# Shaping a nanobody against an Actinomycetes N-acetyltransferase

The starting design is a nanobody that lies across several strands and neighbouring loops of its target, an N-acetyltransferase from Actinomycetes.

Starting nanobody: EVQLVESGGGLVQPGGSLRLSCAASGFTFSSSLMSWVRQAPGKGLEWIGRIDSSGSTYYNPSLKSLVTISRDNSKNTLYLQMNSLRAEDTATYYCARIPIGLNEEAYWGQGTTVTVSS

Target: MKSDAKVTDAPGARRYEAHVEGRLAGFATYIRTPEMVAFLHTEVDPEFEGRGVGSSLARHALDEARERGQSVLAACPFIAGWIAHHPEYEDLEYRPRSAVSD

Computed backbone of the complex, before any changes:
């Protein structure tokens, strides 16, 4: 099923929002710094389950992080699980400092 | 209404430790998703970590060894323990309630200032 969700960034609310037919169907809350974005919580309205809302949120948010040159901290289970099933986004994951020996 | 009041900031020597508190009211604290964030003078926000209603934590990997977030649901209080403080940890520290409902908004405290100076 293809998603009919429209995903936009709402920086004042610190979240990506997905709207279906003008209604807020889900969101992914974040904290963004110049170097990274930490996704803290993802929620999809039960009324819109099964319509690709969560996947649209993840894809849009991760694509934008790549465009911005930011690393991703997947501090919520949904985004972490989504990356695990979409390995093309694994390169975005935040890497600890390792220039000095661990 | 929702209120978050941070306290415990102040002047501390490099290498020292400090515990910040965040007193919460106006919502069901025990079921909340809470976070700490800081802002150094002239810089953007830096995420420190979050703690969910079960007490499970996740930290900014750059800060993980220096900070511990805890909560006491019986006192509606969120805590941030900081150790081995350095001058670069000088910032205003904010606690935040992260929205978990579609119609909720994030709420931030007024902040408490930590100055690390020799």
């Amino acid at each position: 099923m293809k998603s009919d969700a429209k995903v936009t960034d709402a920086p004042g609310a610190r979240r990506y929002e997905a709207h279906v037919e003008g209604r807020l169907a889900g969101f992914a809350t974040y904290i963004r710094t110049p170097e990274m974005v930490a996704f803290l919580h993802t929620e999809v309205d039960p009324e819109f389950e099964g319509r690709g809302v969560g996947s649209s949120l993840a894809r849009h948010a991760l694509d934008e992080a790549r465009e911005r040159g930011q690393s991703v901290l997947a501090a919520c289970p949904f985004i972490a699980g989504w990356i695990a099933h979409h390995p093309e986004y694994e390169d975005l994951e935040y890497r600890p400092r390792s220039a000095v020996s661990d | 209404e929702v209120q978050l009041v941070e306290s415990g900031g102040g002047l501390v020597q490099p290498g020292g430790s400090l515990r910040l508190s965040c007193a919460a009211s106006g919502f069901t604290f025990s079921s909340s998703l809470m976070s700490w964030v800081r802002q150094a003078p002239g810089k953007g926000l830096e995420w420190i970590g979050r703690i969910d209603s079960s007490g499970s934590t996740y930290y900014n990997p750059s800060l993980k060894s220096l900070v511990t977030i805890s909560r006491d649901n019986s006192k509606n209080t969120l805590y941030l323990q900081m150790n081995s403080l350095r001058a670069e940890d000088t910032a205003t520290y904010y606690c935040a309630r992260i929205p978990i409902g579609l119609n909720e908004e994030a709420y931030w405290g007024q902040g408490t200032t930590v100055t690390v100076s020799s």

The binder's framework residue W47 rests against target I31, A38, L40, L73 and A75, while R50 in CDR2 hydrogen-bonds to the backbone of that same A75. CDR1 meets target H41, and CDR3 reaches from target L40 and H41 to F27 and D45. Numbering runs sequentially along each chain, without an antibody scheme.

Every structure and binding outcome here is computed, not measured. Each design makes one change to the baseline, the best binder so far.

## CDR2 and CDR3 at the flanks of the site

What does Y to T at position 58, in CDR2, do? It is predicted to be tolerated, with no real gain, so the baseline stays. Threonine touches target A75 just as tyrosine does, suggesting that this contact needs no aromatic ring.

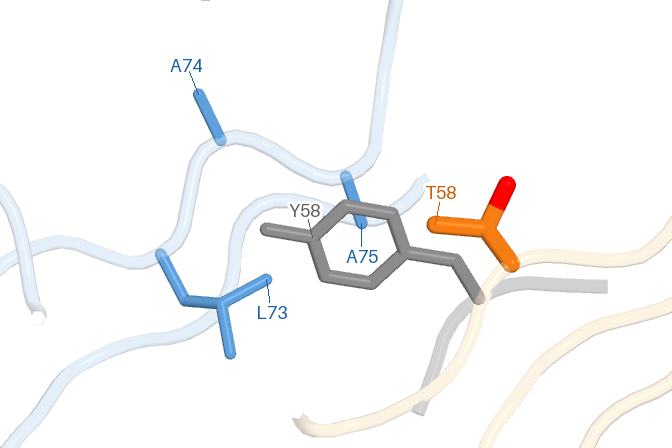
Y to T at position 58, with the old side chain gray, the new one orange, and target L73, A74 and A75 blue. Each close-up shows one of several predicted models, with close polar atoms joined by dashes; only those that persist from model to model count as bonds in the text.

How does L to I at position 102, in CDR3, fare? Predicted binding is about the same, and leucine stays. Leucine lies against target F27 and D45, whereas isoleucine meets target L24, perhaps an even trade.

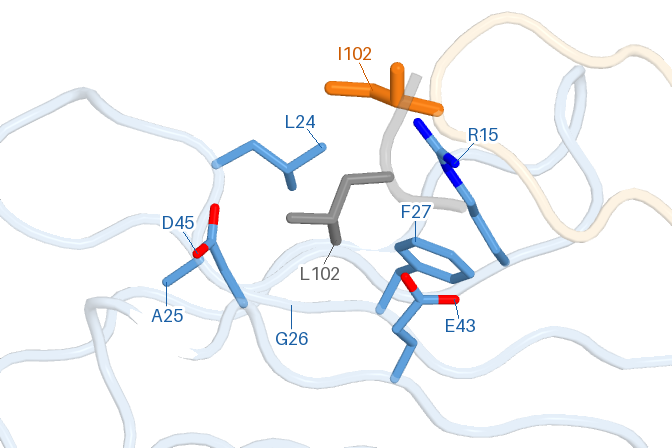
L to I at position 102, near target L24, F27 and D45.

What about A to E at position 106, later in CDR3? This is predicted to strengthen binding and becomes the baseline. Alanine has no lasting contact, but the longer, negatively charged glutamate lies against target R14 and forms a salt bridge, the likely source of the gain. Binder W108 also picks up target I31.

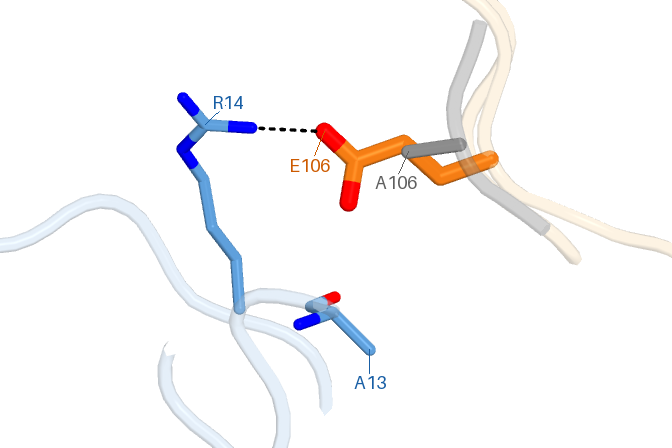
A to E at position 106, beside target A13 and R14.

Back in CDR2, what comes of Y to V at position 58? The design is a better predicted binder, and valine is carried forward. Tyrosine in this baseline touches target L73 and A75; valine keeps only A75, and the backbone hydrogen bond from binder R50 moves from target A75 to L40. A compact, nonpolar side chain may let CDR2 settle better. The similarly sized but polar threonine brings no gain, though on an earlier baseline.

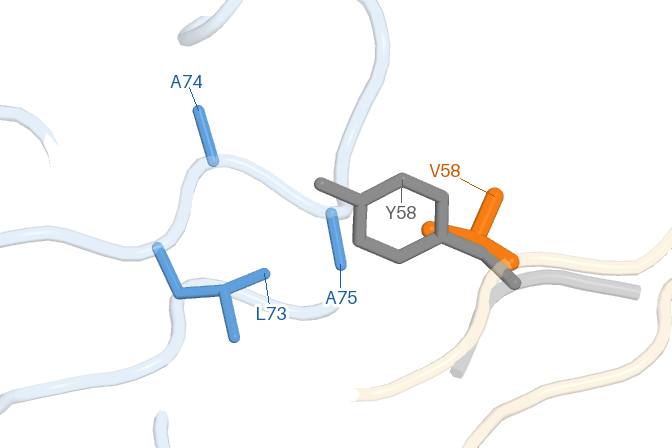
Y to V at position 58, beside target L73, A74 and A75.

## CDR1 and CDR3 over the target's strands

Does G to F at position 101, in CDR3, matter? It is predicted to leave binding essentially unchanged, so glycine remains. Both residues only graze target F27, and the added ring finds no substantial contact.

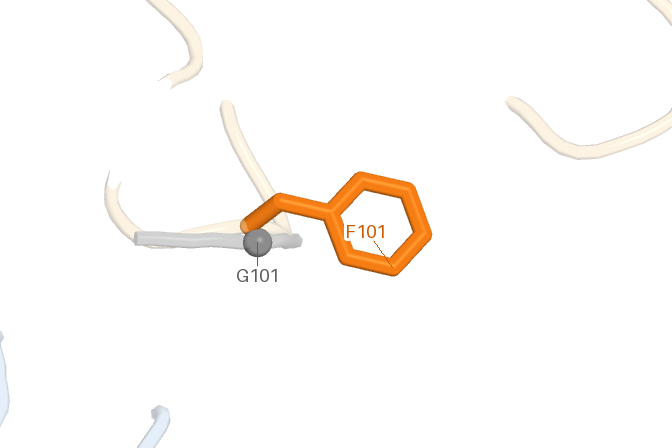
G to F at position 101, with no target residue near enough to draw.

What happens with L to D at position 33, in CDR1? It is predicted to weaken binding greatly and is dropped. Leucine rests against target H41, while the aspartate design cannot be placed reliably on the target. Putting a charge where a nonpolar side chain covers the histidine ring is plausibly costly.

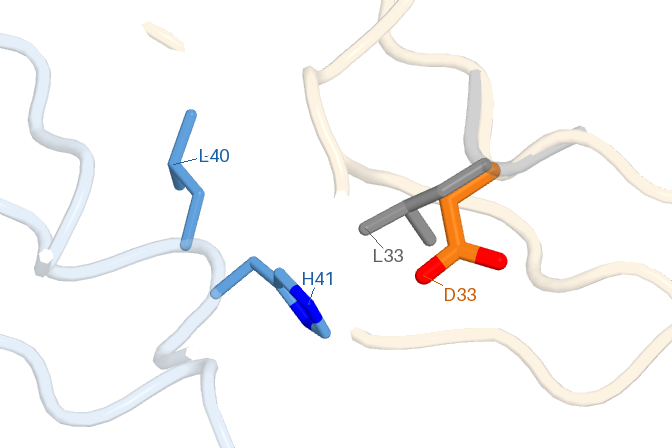
L to D at position 33, laid onto the earlier design's pose beside target L40 and H41.

And E to P at position 106, in CDR3? This is predicted to be severely damaging, so glutamate stays. Proline cannot form the salt bridge to target R14 and may also distort the loop, though no dependable bound arrangement emerges to check this.

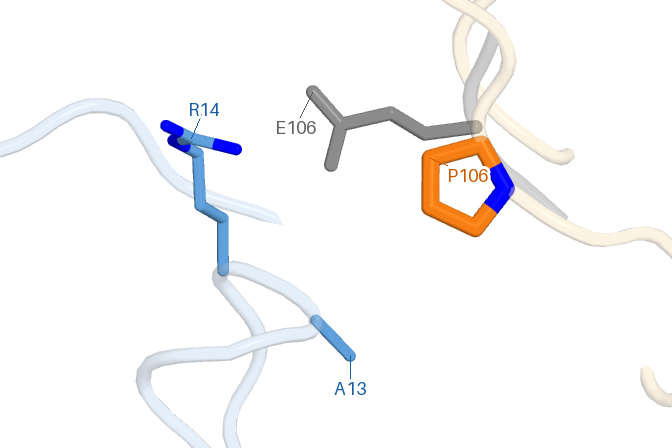
E to P at position 106, with target A13 and R14.

Where does E to W at position 104, also in CDR3, lead? It gives a far poorer predicted binder and is set aside. Glutamate only brushes target R15, and with tryptophan the binder's placement is uncertain. Negative charge near that arginine may matter more than the slight contact suggests.

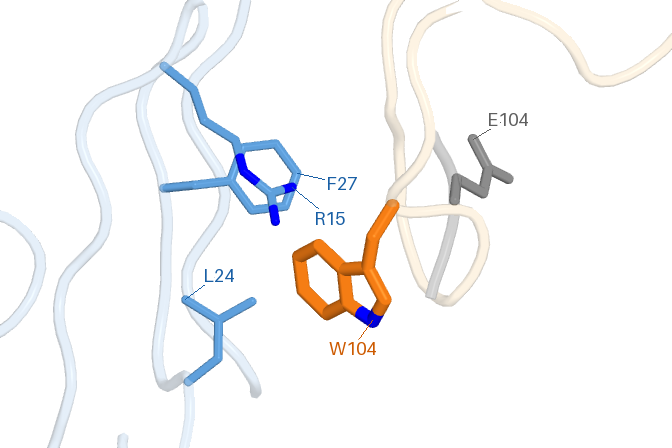
E to W at position 104, near target R15, L24 and F27.

How does CDR1 respond to L to N at position 33? The change is predicted to diminish binding sharply, and leucine is retained. Leucine's contact with target H41 again gives way to an unreliable placement. Since asparagine is neutral, the problem it shares with aspartate is probably the loss of nonpolar packing.

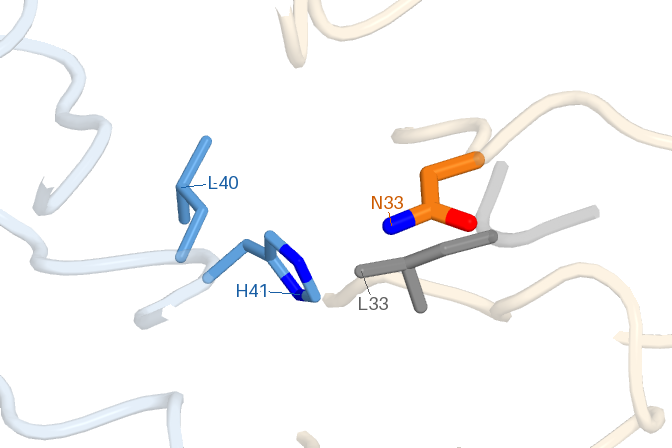
L to N at position 33, beside target L40 and H41.

## Along CDR3

What is the effect of I to M at position 98? Predicted binding is much weaker, so isoleucine stays. Isoleucine touches both target T29 and L40, while methionine keeps only L40, and binder R50 loses its hydrogen bond to that residue's backbone. A flexible chain may fill this spot less well than a short, branched one.

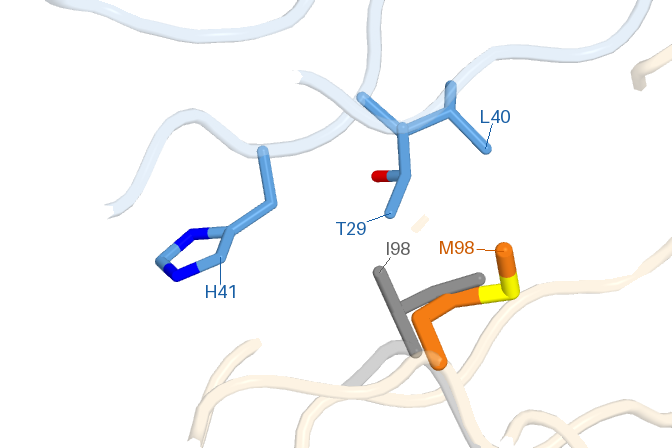
I to M at position 98, among target T29, L40 and H41.

What does G to K at position 101 bring? It is predicted to boost binding, and lysine joins the baseline. Like glycine, it hardly reaches target F27. Elsewhere, binder R50 gains packing against target A75, while binder N60 loses target L73. These contacts do not clearly explain the gain.

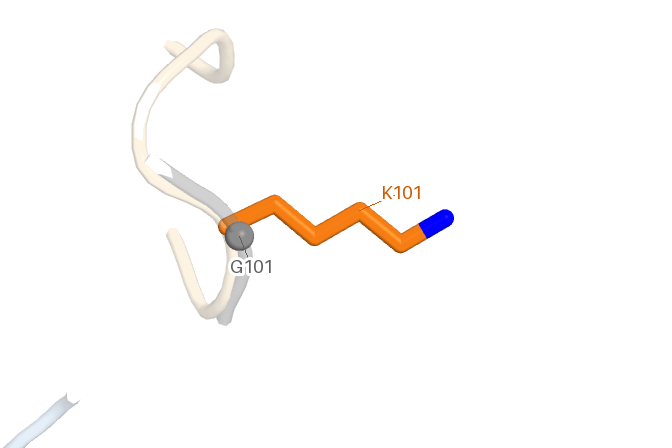
G to K at position 101, with no target residue close enough to show.

How about E to I at position 104? This is predicted to be highly damaging and is not kept. Glutamate's faint contact with target R15 disappears, isoleucine finds no stable partner, and binder R50 stops packing against target A75. As with tryptophan, the lost negative charge is a possible cause.

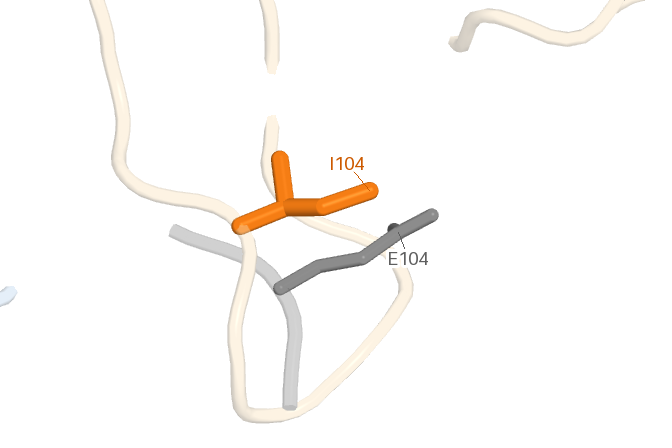
E to I at position 104, with no target residue in drawing range.

What follows from I to S at position 100? The design is a much poorer predicted binder, leaving the baseline as it is. Isoleucine presses against target H41, whereas serine merely skims target F27, H41 and E43; binder R50 also loses its packing against target A75. Serine seems too small and polar to cover the histidine.

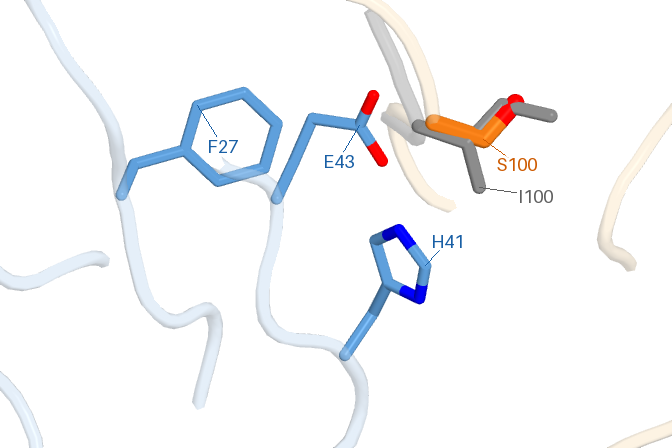
I to S at position 100, near target F27, H41 and E43.

How does L to Y at position 102 compare? It is predicted to weaken binding, so leucine remains. Tyrosine keeps leucine's current contacts with target L24, G26, F27 and D45, adds E43, and hydrogen-bonds to the backbones of A25 and D45. However, binder I98 and P99 lose target T29, and binder R50 loses its packing against target A75. Accommodating the larger ring may cost more elsewhere than it gains locally.

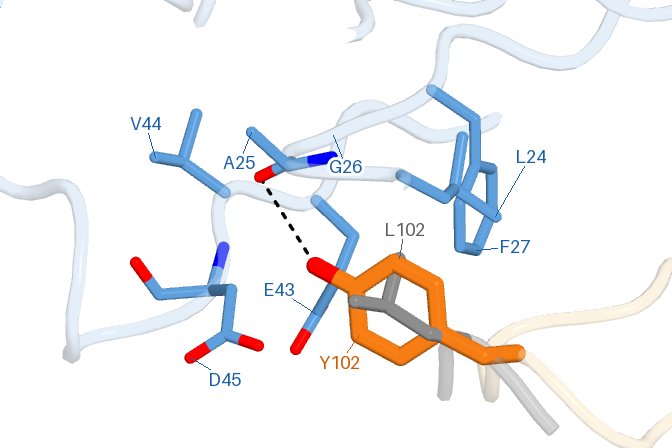
L to Y at position 102, among target L24, A25, G26, F27, E43 and D45.

What of K to Y at position 101? This is predicted to diminish binding, and lysine stays. Either side chain barely reaches target F27, but with tyrosine, binder R50 no longer packs against target A75. Neither aromatic residue tried here helps, so lysine's charge or flexibility may act indirectly.

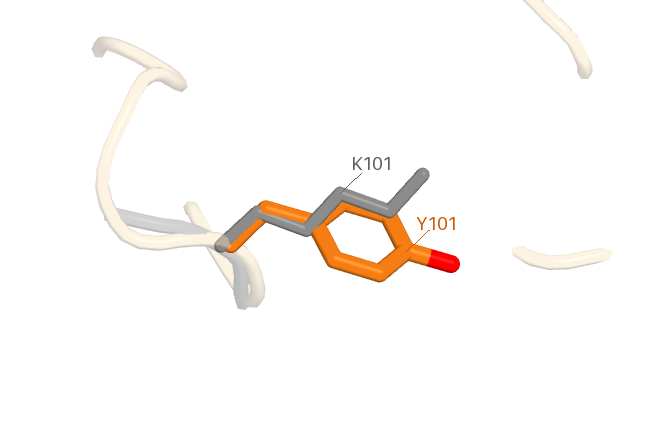
K to Y at position 101, with no target residue near enough to appear.

What results from I to F at position 98? It is predicted to weaken binding greatly and is discarded. The ring keeps target L40 but exchanges T29 for I31. Binder N60 regains target L73, while binder R50 and P61 lose their packing against target A75 and Y94, respectively. Both replacements at position 98 lose target T29, suggesting that isoleucine's shape matters beyond its hydrophobicity.

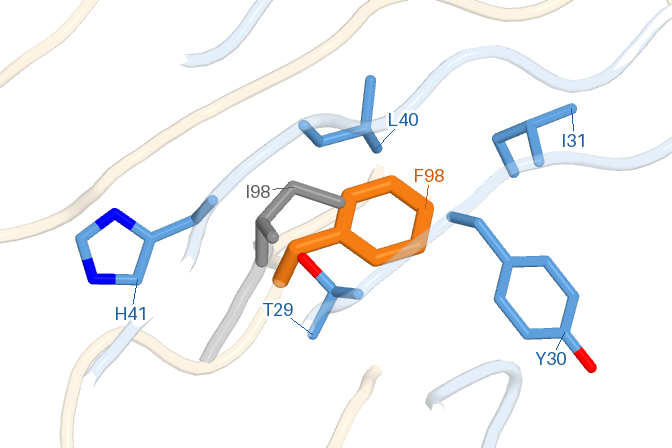
I to F at position 98, among target T29, I31, L40 and H41.

## The whole interface

The best design carries A to E at position 106, Y to V at position 58 and G to K at position 101. It is a far better predicted binder than the start, with a confidently modelled interface.

Final nanobody: EVQLVESGGGLVQPGGSLRLSCAASGFTFSSSLMSWVRQAPGKGLEWIGRIDSSGSTVYNPSLKSLVTISRDNSKNTLYLQMNSLRAEDTATYYCARIPIKLNEEEYWGQGTTVTVSS

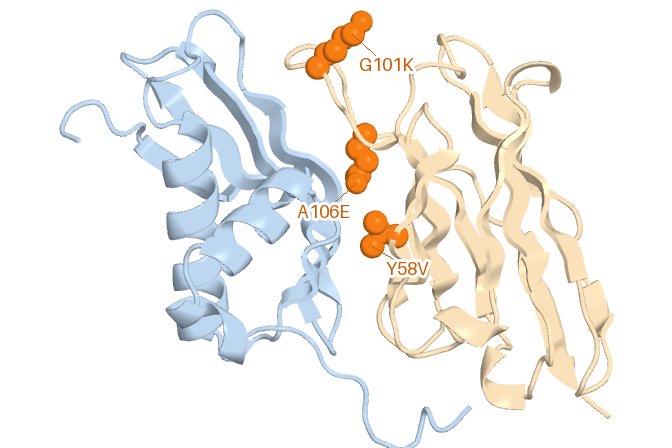
The final complex, with the target pale blue, the binder pale orange and the side chains that differ from the start as orange spheres.

The predictions favor branched, nonpolar binder residues over the target's strands: L33 and I100 against target H41, I98 against target T29 and L40, and L102 around target F27, where isoleucine is also tolerated. Binder W47, R50, P61 and W108 supply further contacts, though none is varied here.

Around this core, they favor a compact valine at position 58 against target A75, glutamate at 106 paired with target R14, and glutamate at 104 near target R15. Lysine is preferred at 101, for unclear reasons. They disfavor polar replacements at 33 and 100, removing either glutamate, reshaping I98, and a bulky ring at 102 that adds local contacts while others are lost.